The target is a YqgF/RNase H-like domain-containing protein from Bacillota.

Target sequence: MIIAIDPGRDKCGLAVVKKDLTVEYKEVVATTDLKSKVEKTQEKYQVEDLVLGDGTKSQEIKIEIEEFFKRVIIVDEAHSTLEARAIYWQDNPPTGWRRLLPTSLQTPPQPIDDYVAVILATRYLKKD

Starting nanobody, numbered sequentially like the target: EVQLVESGGGLVQAGGSLRLSCVASGISISDLNLAWYRQPPGNERDWVATIFDEIKLYADSVKGRFTVSRDNAKNTLYLQMNSLEPEDTATYYCWDRNNNIWGQGTLVTVSS

Predicted structure:
Amino acid sequence: MIIAIDPGRDKCGLAVVKKDLTVEYKEVVATTDLKSKVEKTQEKYQVEDLVLGDGTKSQEIKIEIEEFFKRVIIVDEAHSTLEARAIYWQDNPPTGWRRLLPTSLQTPPQPIDDYVAVILATRYLKKD
Amino acid sequence: EVQLVESGGGLVQAGGSLRLSCVASGISISDLNLAWYRQPPGNERDWVATIFDEIKLYADSVKGRFTVSRDNAKNTLYLQMNSLEPEDTATYYCWDRNNNIWGQGTLVTVSS
Repeated sequence: MIIAIDPGRDKCGLAVVKKDLTVEYKEVVATTDLKSKVEKTQEKYQVEDLVLGDGTKSQEIKIEIEEFFKRVIIVDEAHSTLEARAIYWQDNPPTGWRRLLPTSLQTPPQPIDDYVAVILATRYLKKD
Repeated sequence: EVQLVESGGGLVQAGGSLRLSCVASGISISDLNLAWYRQPPGNERDWVATIFDEIKLYADSVKGRFTVSRDNAKNTLYLQMNSLEPEDTATYYCWDRNNNIWGQGTLVTVSS
């Protein structure tokens, strides 16, 4: 089981993913709340490894939360948003006018940072 | 043509278990990213679970009780439902987003 974080300026994605790729938990968290959320998550799951994306604010976020983990692994976020959008639409079918367009041509109406975190965790777990 | 056919629904008492099947024809299930949805009586369809490649996601209401899986040899997607509650009463559908194909549905009734 690992924790993965999609770092961002205003919002972060947080995911807890099992080695069999079952998503145990995911959430979009305000960046200002991230440290308290990580502490709370570790009260429940007590995982050793953090997978952290290499995106905006990654270094600042690492410094803030690395104390909660034995190891922090930085991973490349390239193309993770496209995969995250595919899963988002599978879970959240388009409604109203959005049904008139292919989902490949539209941006989700809500943040998907939590789905990006799932993708980062998955990439690490498949390589490991 | 591509078809999805659900089965395994029925009447079960609260606390019981059922396993639903979704059999694909005209396409290999190993090439599909599929979801289970349910429609309670008089309500809209709600997302239940997704299998996307090997990634498994669940709605909060079923997490820990339901398990999605697939058997490529049988071209079948499964939904194992444990610790069933009356609120799980619904018609269950499998859905292929890429082809926008729904099955006909299988009714699950959970009695008190």

All structures and binding effects here are computer predictions, not measurements.

## Step 1

The starting nanobody is the first parent, the design to beat. Its Ile55 rests on target Thr122, Leu57 lies against target Val23, Lys26 and Ile87, and Arg97 contacts target Trp89 and Gln90 and hydrogen-bonds to Thr103. What follows from Ile55 to Val, Leu57 to Arg and Arg97 to Ala?

Result: Predicted affinity falls sharply, and the model finds no reliable pose. Putting a charge on a largely nonpolar patch while shortening two contacting side chains may be too disruptive.

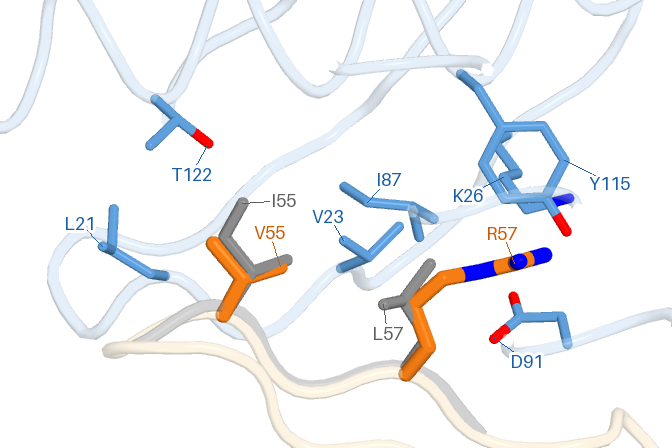
Leu57 to Arg and Ile55 to Val on the parent's pose near target Val23, Ile87 and Thr122, with old side chains gray, new ones orange and target residues blue. Each close-up shows one of several predicted models, with close polar atoms joined by dashes; a bond that most other predictions lack is treated as absent in the text.

## Step 2

What if the binder's Thr122 contact, Ile55, changes to Tyr, while Arg97, beside target Trp89, changes to Ser?

Result: The variant comes out far behind in the prediction, with its placement uncertain. Tyrosine may be too bulky, or serine too short.

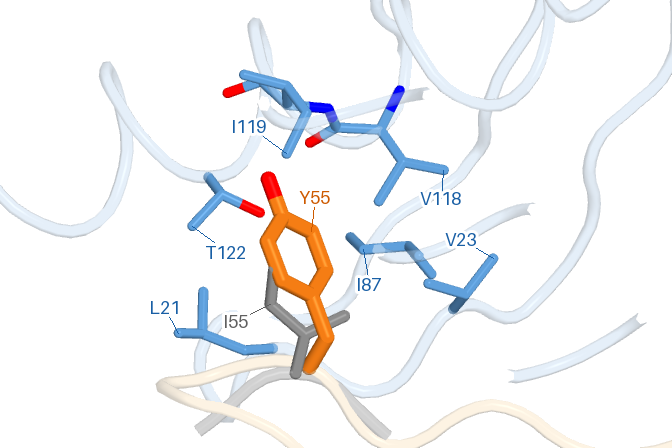
Ile55 to Tyr on the parent's pose, near target Val118 and Thr122.

## Step 3

In the binder's CDR2, Phe52 lies against target Ala86 and Ile87, and Asp53 has no stable partner. How do Phe52 to Tyr and Asp53 to Glu fare?

Result: Predicted binding is improved, and this becomes the parent. Tyr52 keeps both helix contacts, while Glu53 forms a salt bridge with target Lys126, despite sitting near the like-charged Glu83. Glutamate's longer reach plausibly helps, though neither substitution is tested alone.

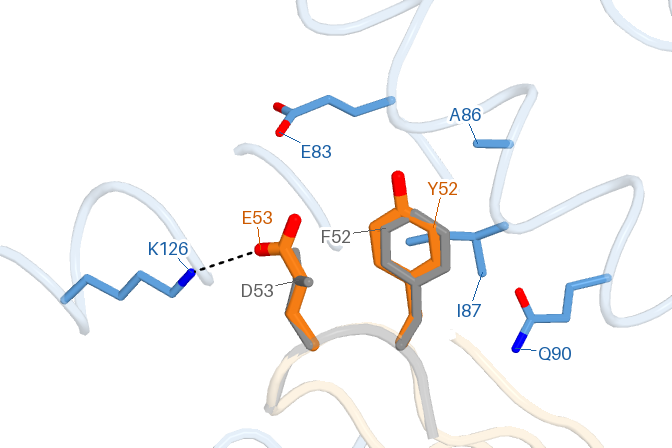
Phe52 to Tyr and Asp53 to Glu, with target Glu83, Ala86, Ile87 and Lys126.

## Step 4

Binder Ala35 grazes target Gln90, and Lys56 hydrogen-bonds to the backbone of target Asp20, Leu21 and Val23. What do Ala35 to Glu and Lys56 to Ala do?

Result: They are predicted to weaken binding greatly, leaving no trustworthy pose. Alanine could keep the backbone pairing with Leu21 and Val23, but lacks a side chain to reach Asp20. Glutamate may also crowd Gln90.

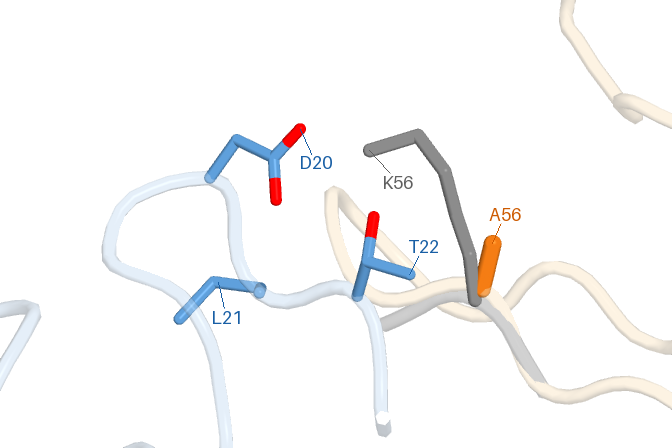
Lys56 to Ala on the parent's pose, beside target Asp20, Leu21 and Thr22.

## Step 5

Binder Ser28 has no regular contact, Tyr52 meets target Ala86 and Ile87, and Glu53 pairs with target Lys126. What happens with Ser28 to Asp, Tyr52 to Phe and Glu53 to Gly?

Result: Predicted affinity falls steeply, and the docking becomes unreliable. Phe52 was tolerated at the start, so suspicion rests more on the added charge at 28 or on Gly53, which cannot form the salt bridge and may loosen the loop.

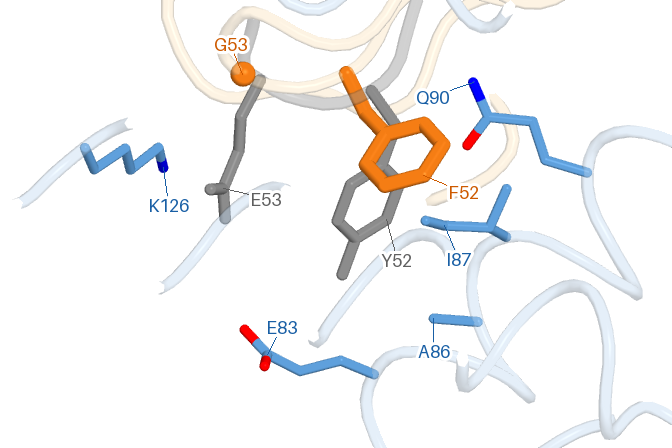
Tyr52 to Phe and Glu53 to Gly on the parent's pose, near target Ile87 and Lys126.

## Step 6

The backbone of binder Asn33 bonds to target Gln90, and Leu57 covers target Val23, Lys26 and Ile87. How does the prediction respond to Asn33 to Ser with Leu57 to Lys?

Result: Predicted binding is greatly reduced, with no dependable pose. As in step 1, a positive charge near Lys26 and nonpolar neighbors is a possible cause, but Ser33 may contribute.

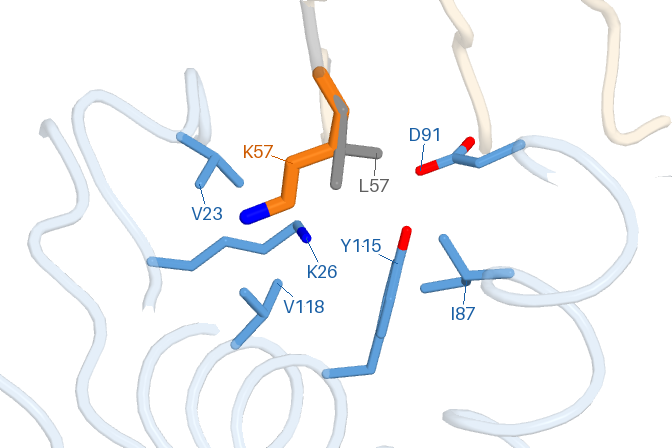
Leu57 to Lys on the parent's pose, among target Val23, Lys26 and Ile87.

## Step 7

Next to binder Leu57 and its Val23, Lys26 and Ile87 patch, Tyr58 leans on target Thr22. What comes of Leu57 to Phe and Tyr58 to Ser?

Result: The pair comes out behind in the prediction. Phe57 additionally reaches target Tyr115 and Val118, but Ser58 leaves Thr22. Binder Trp47 and Lys56 lose hydrogen bonds to Asp91 and Asp20, and Ile55 loses contact with Val118. The larger ring may nudge the loop out of place.

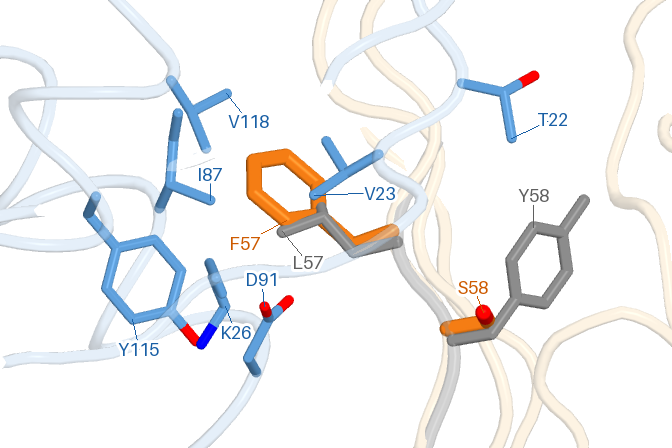
Leu57 to Phe and Tyr58 to Ser, with target Thr22, Val23, Tyr115 and Val118.

## Step 8

Binder Tyr52 touches target Ala86 and Ile87, Arg97 engages target Trp89, Gln90 and Thr103, and Asn100 has no steady partner. What is the effect of Tyr52 to Phe, Arg97 to Ala and Asn100 to Asp?

Result: Predicted affinity falls. Phe52 keeps its contacts and Asp100 brushes target Arg99, but Ala97 hardly reaches Trp89 and Gln90 and gives up Thr103. Binder Leu34 also loses a backbone bond to Gln90. Shortening residue 97 is the likeliest cost.

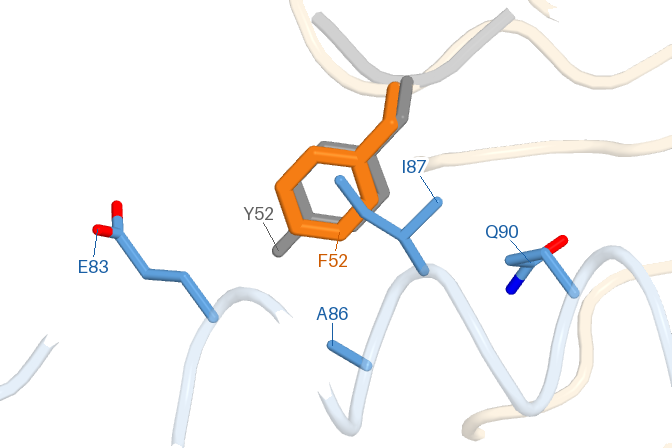
Tyr52 to Phe, beside target Ala86 and Ile87.

## Step 9

Binder Glu54 rests against target Leu21, and Tyr58 against Thr22. Do Glu54 to Asn and Tyr58 to Asn help or hurt?

Result: They are predicted to weaken binding. Asn54 only skims Asp20 and Leu21, Asn58 leaves Thr22, and binder Trp47 loses its bond to Asp91. The smaller side chains probably cover this target loop poorly.

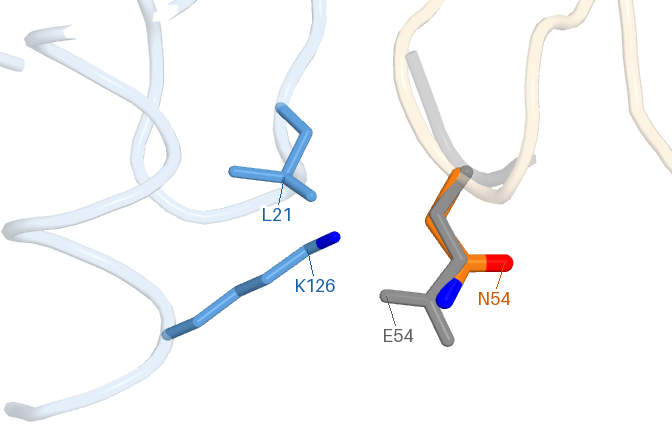
Glu54 to Asn, near target Leu21 and Lys126.

## Step 10

Binder Ile51 makes a backbone bond to target Gln90, Ile55 contacts target Val118 and Thr122, and Leu57 fills the patch by Val23. What about Ile51 to Thr, Ile55 to Val and Leu57 to Phe?

Result: The variant comes out far behind in the prediction and cannot be placed reliably. Phe57 still docked in step 7, which suggests a problem with Thr51, Val55 or the combination.

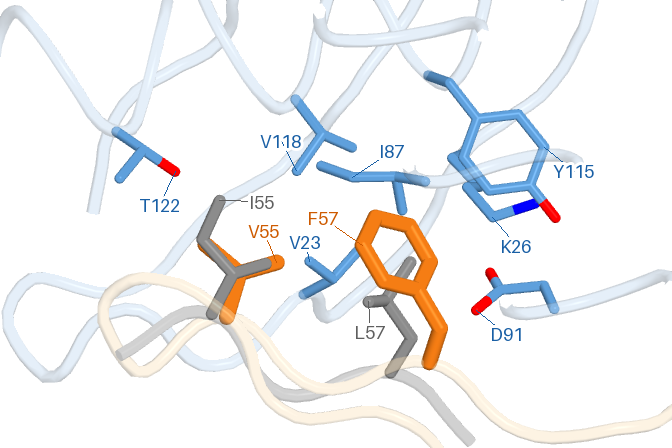
Leu57 to Phe and Ile55 to Val, with target Val23, Ile87 and Thr122.

## Step 11

At the binder positions facing target Val118 and Thr122 (55) and Val23, Lys26 and Ile87 (57), how do Ile55 to Ala and Leu57 to Met perform?

Result: Predicted binding is much reduced, and no convincing pose emerges. Both replacements are nonpolar, so shape seems to matter as well as hydrophobicity.

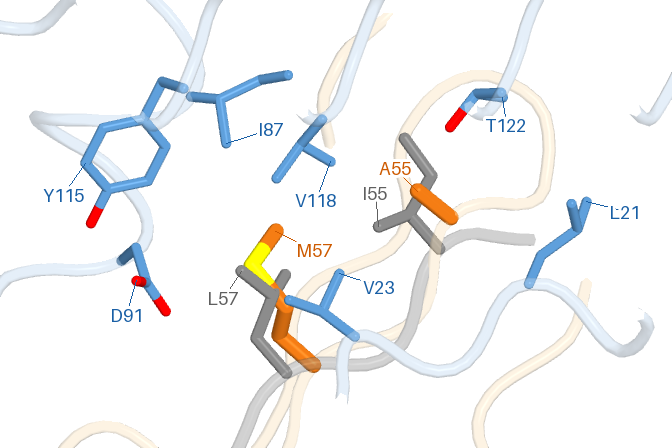
Leu57 to Met and Ile55 to Ala, with target Val23, Val118 and Thr122.

## Step 12

Binder Ala35 just meets target Gln90, while Arg97 lies along Trp89 and Gln90 and bonds to Thr103. What follows from Ala35 to Gly and Arg97 to Lys?

Result: Predicted affinity rises, making this the parent. Gly35 still grazes Gln90. Lys97 drops Thr103, keeps Trp89 and Gln90, and adds Ala86 and a backbone bond to Gln90. Binder Tyr37 and Trp95 gain bonds to Gln90, and Trp102 meets Pro93. Meanwhile, Asn33 and Leu34 lose their Gln90 bonds, and Trp47 its Asp91 bond. The slimmer pair may let Gln90 settle more favorably.

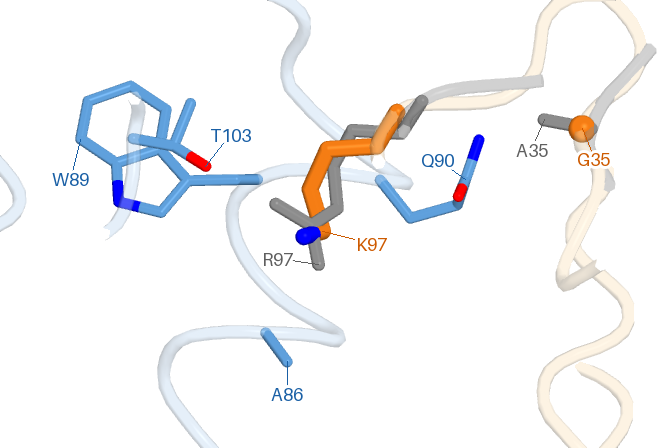
Arg97 to Lys and Ala35 to Gly, with target Ala86, Trp89, Gln90 and Thr103.

## Step 13

Binder Asn33 now touches target Gln90 only lightly, and Tyr52 still covers Ala86 and Ile87. What do Asn33 to Ser and Tyr52 to Arg bring?

Result: Predicted affinity falls a long way, with no credible pose. Arginine may suit this nonpolar spot less than a ring does, although Ser33 also featured in the loss at step 6.

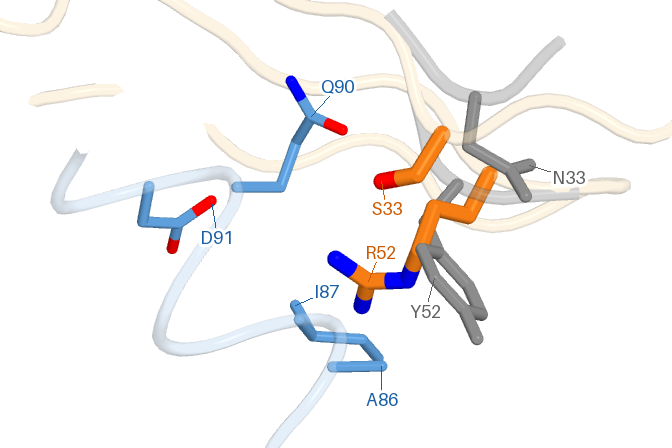
Tyr52 to Arg and Asn33 to Ser on the parent's pose, near target Ala86, Ile87 and Gln90.

## Step 14

With binder Tyr52 on target Ala86 and Ile87, and Ile55 on Thr122, what is the effect of Tyr52 to Phe and Ile55 to Leu?

Result: These are predicted to weaken binding severely, and the pose becomes uncertain. Since Phe52 docked in earlier designs, the inference is that position 55 is sensitive even to a shifted branch point.

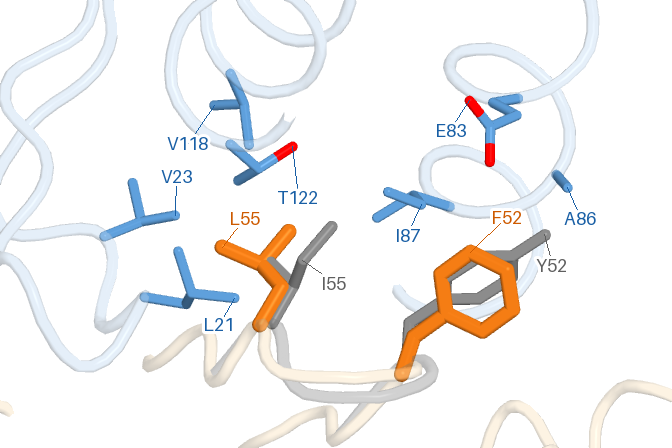
Ile55 to Leu and Tyr52 to Phe on the parent's pose, near target Ile87 and Thr122.

## Step 15

Binder Asp31 and Asn100 lack lasting target contacts, while Tyr58 sits against target Thr22. How do Asp31 to Lys, Tyr58 to Phe and Asn100 to Asp fare?

Result: The variant comes out ahead in the prediction and becomes the parent. Phe58 keeps Thr22, suggesting that the hydroxyl is dispensable, and Lys31 and Asp100 find no steady partner. The contacts do not explain the gain.

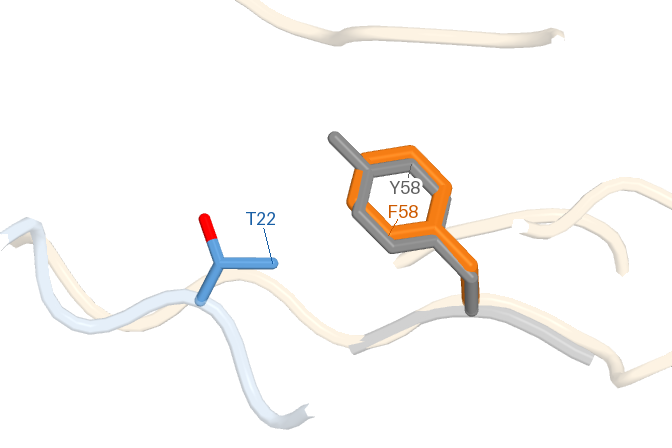
Tyr58 to Phe, beside target Thr22.

## Step 16

Binder Leu34 brushes target Gln90, Ile55 rests on Thr122, and Lys97 engages Ala86, Trp89 and Gln90. What happens with Leu34 to Val, Ile55 to Thr and Lys97 to Arg?

Result: Predicted binding is sharply reduced, without a reliable pose. Arg97 docked in earlier parents, so the smaller, polar Thr55 is a stronger suspect, though Val34 may share the blame.

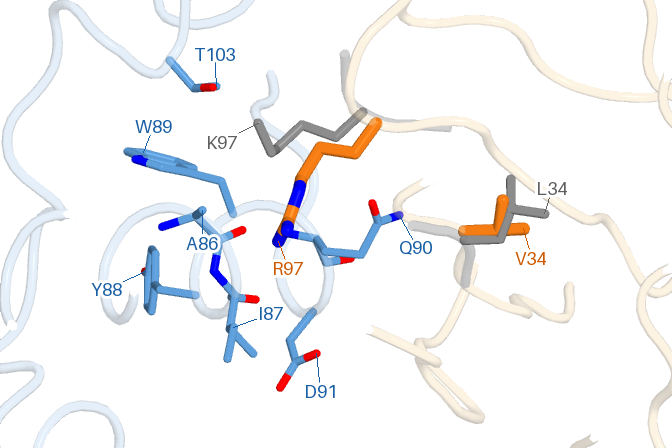
Lys97 to Arg and Leu34 to Val on the parent's pose, near target Trp89, Gln90 and Thr103.

## What the predictions favor

The best design comes from step 15 and is far ahead of the start in the prediction, with a confidently modelled interface. It carries Lys31, Gly35, Tyr52, Glu53, Phe58, Lys97 and Asp100.

Final sequence: EVQLVESGGGLVQAGGSLRLSCVASGISISKLNLGWYRQPPGNERDWVATIYEEIKLFADSVKGRFTVSRDNAKNTLYLQMNSLEPEDTATYYCWDKNNDIWGQGTLVTVSS

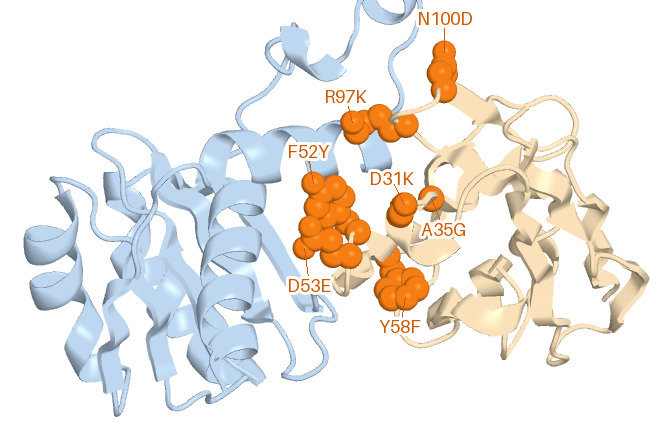
The final complex, with the target pale blue, the binder pale orange and side chains that differ from the start as orange spheres.

Around target Gln90, the predictions favor a tiny residue at binder position 35 together with lysine at 97, which lies along Ala86 and Trp89. Binder Tyr37, Thr50 and Trp95 supply hydrogen bonds to Gln90 and Asp91, while Trp47, Trp95 and Trp102 cover Asp91, Pro93 and Pro94. These five were never varied.

In CDR2, the favored pattern is an aromatic ring at 52 against target Ala86 and Ile87, glutamate at 53 for Lys126, and isoleucine at 55 on Thr122. It continues with Lys56 bonding to the backbone of Asp20, Leu21 and Val23, leucine at 57 on Val23 and Ile87, and a ring at 58 on Thr22.

The predictions argue against replacing Ile55 or Leu57, placing a positive charge at 52 or 57, or shrinking 58 or 97 to small side chains. Every substitution was tested alongside others, so these preferences remain inferences.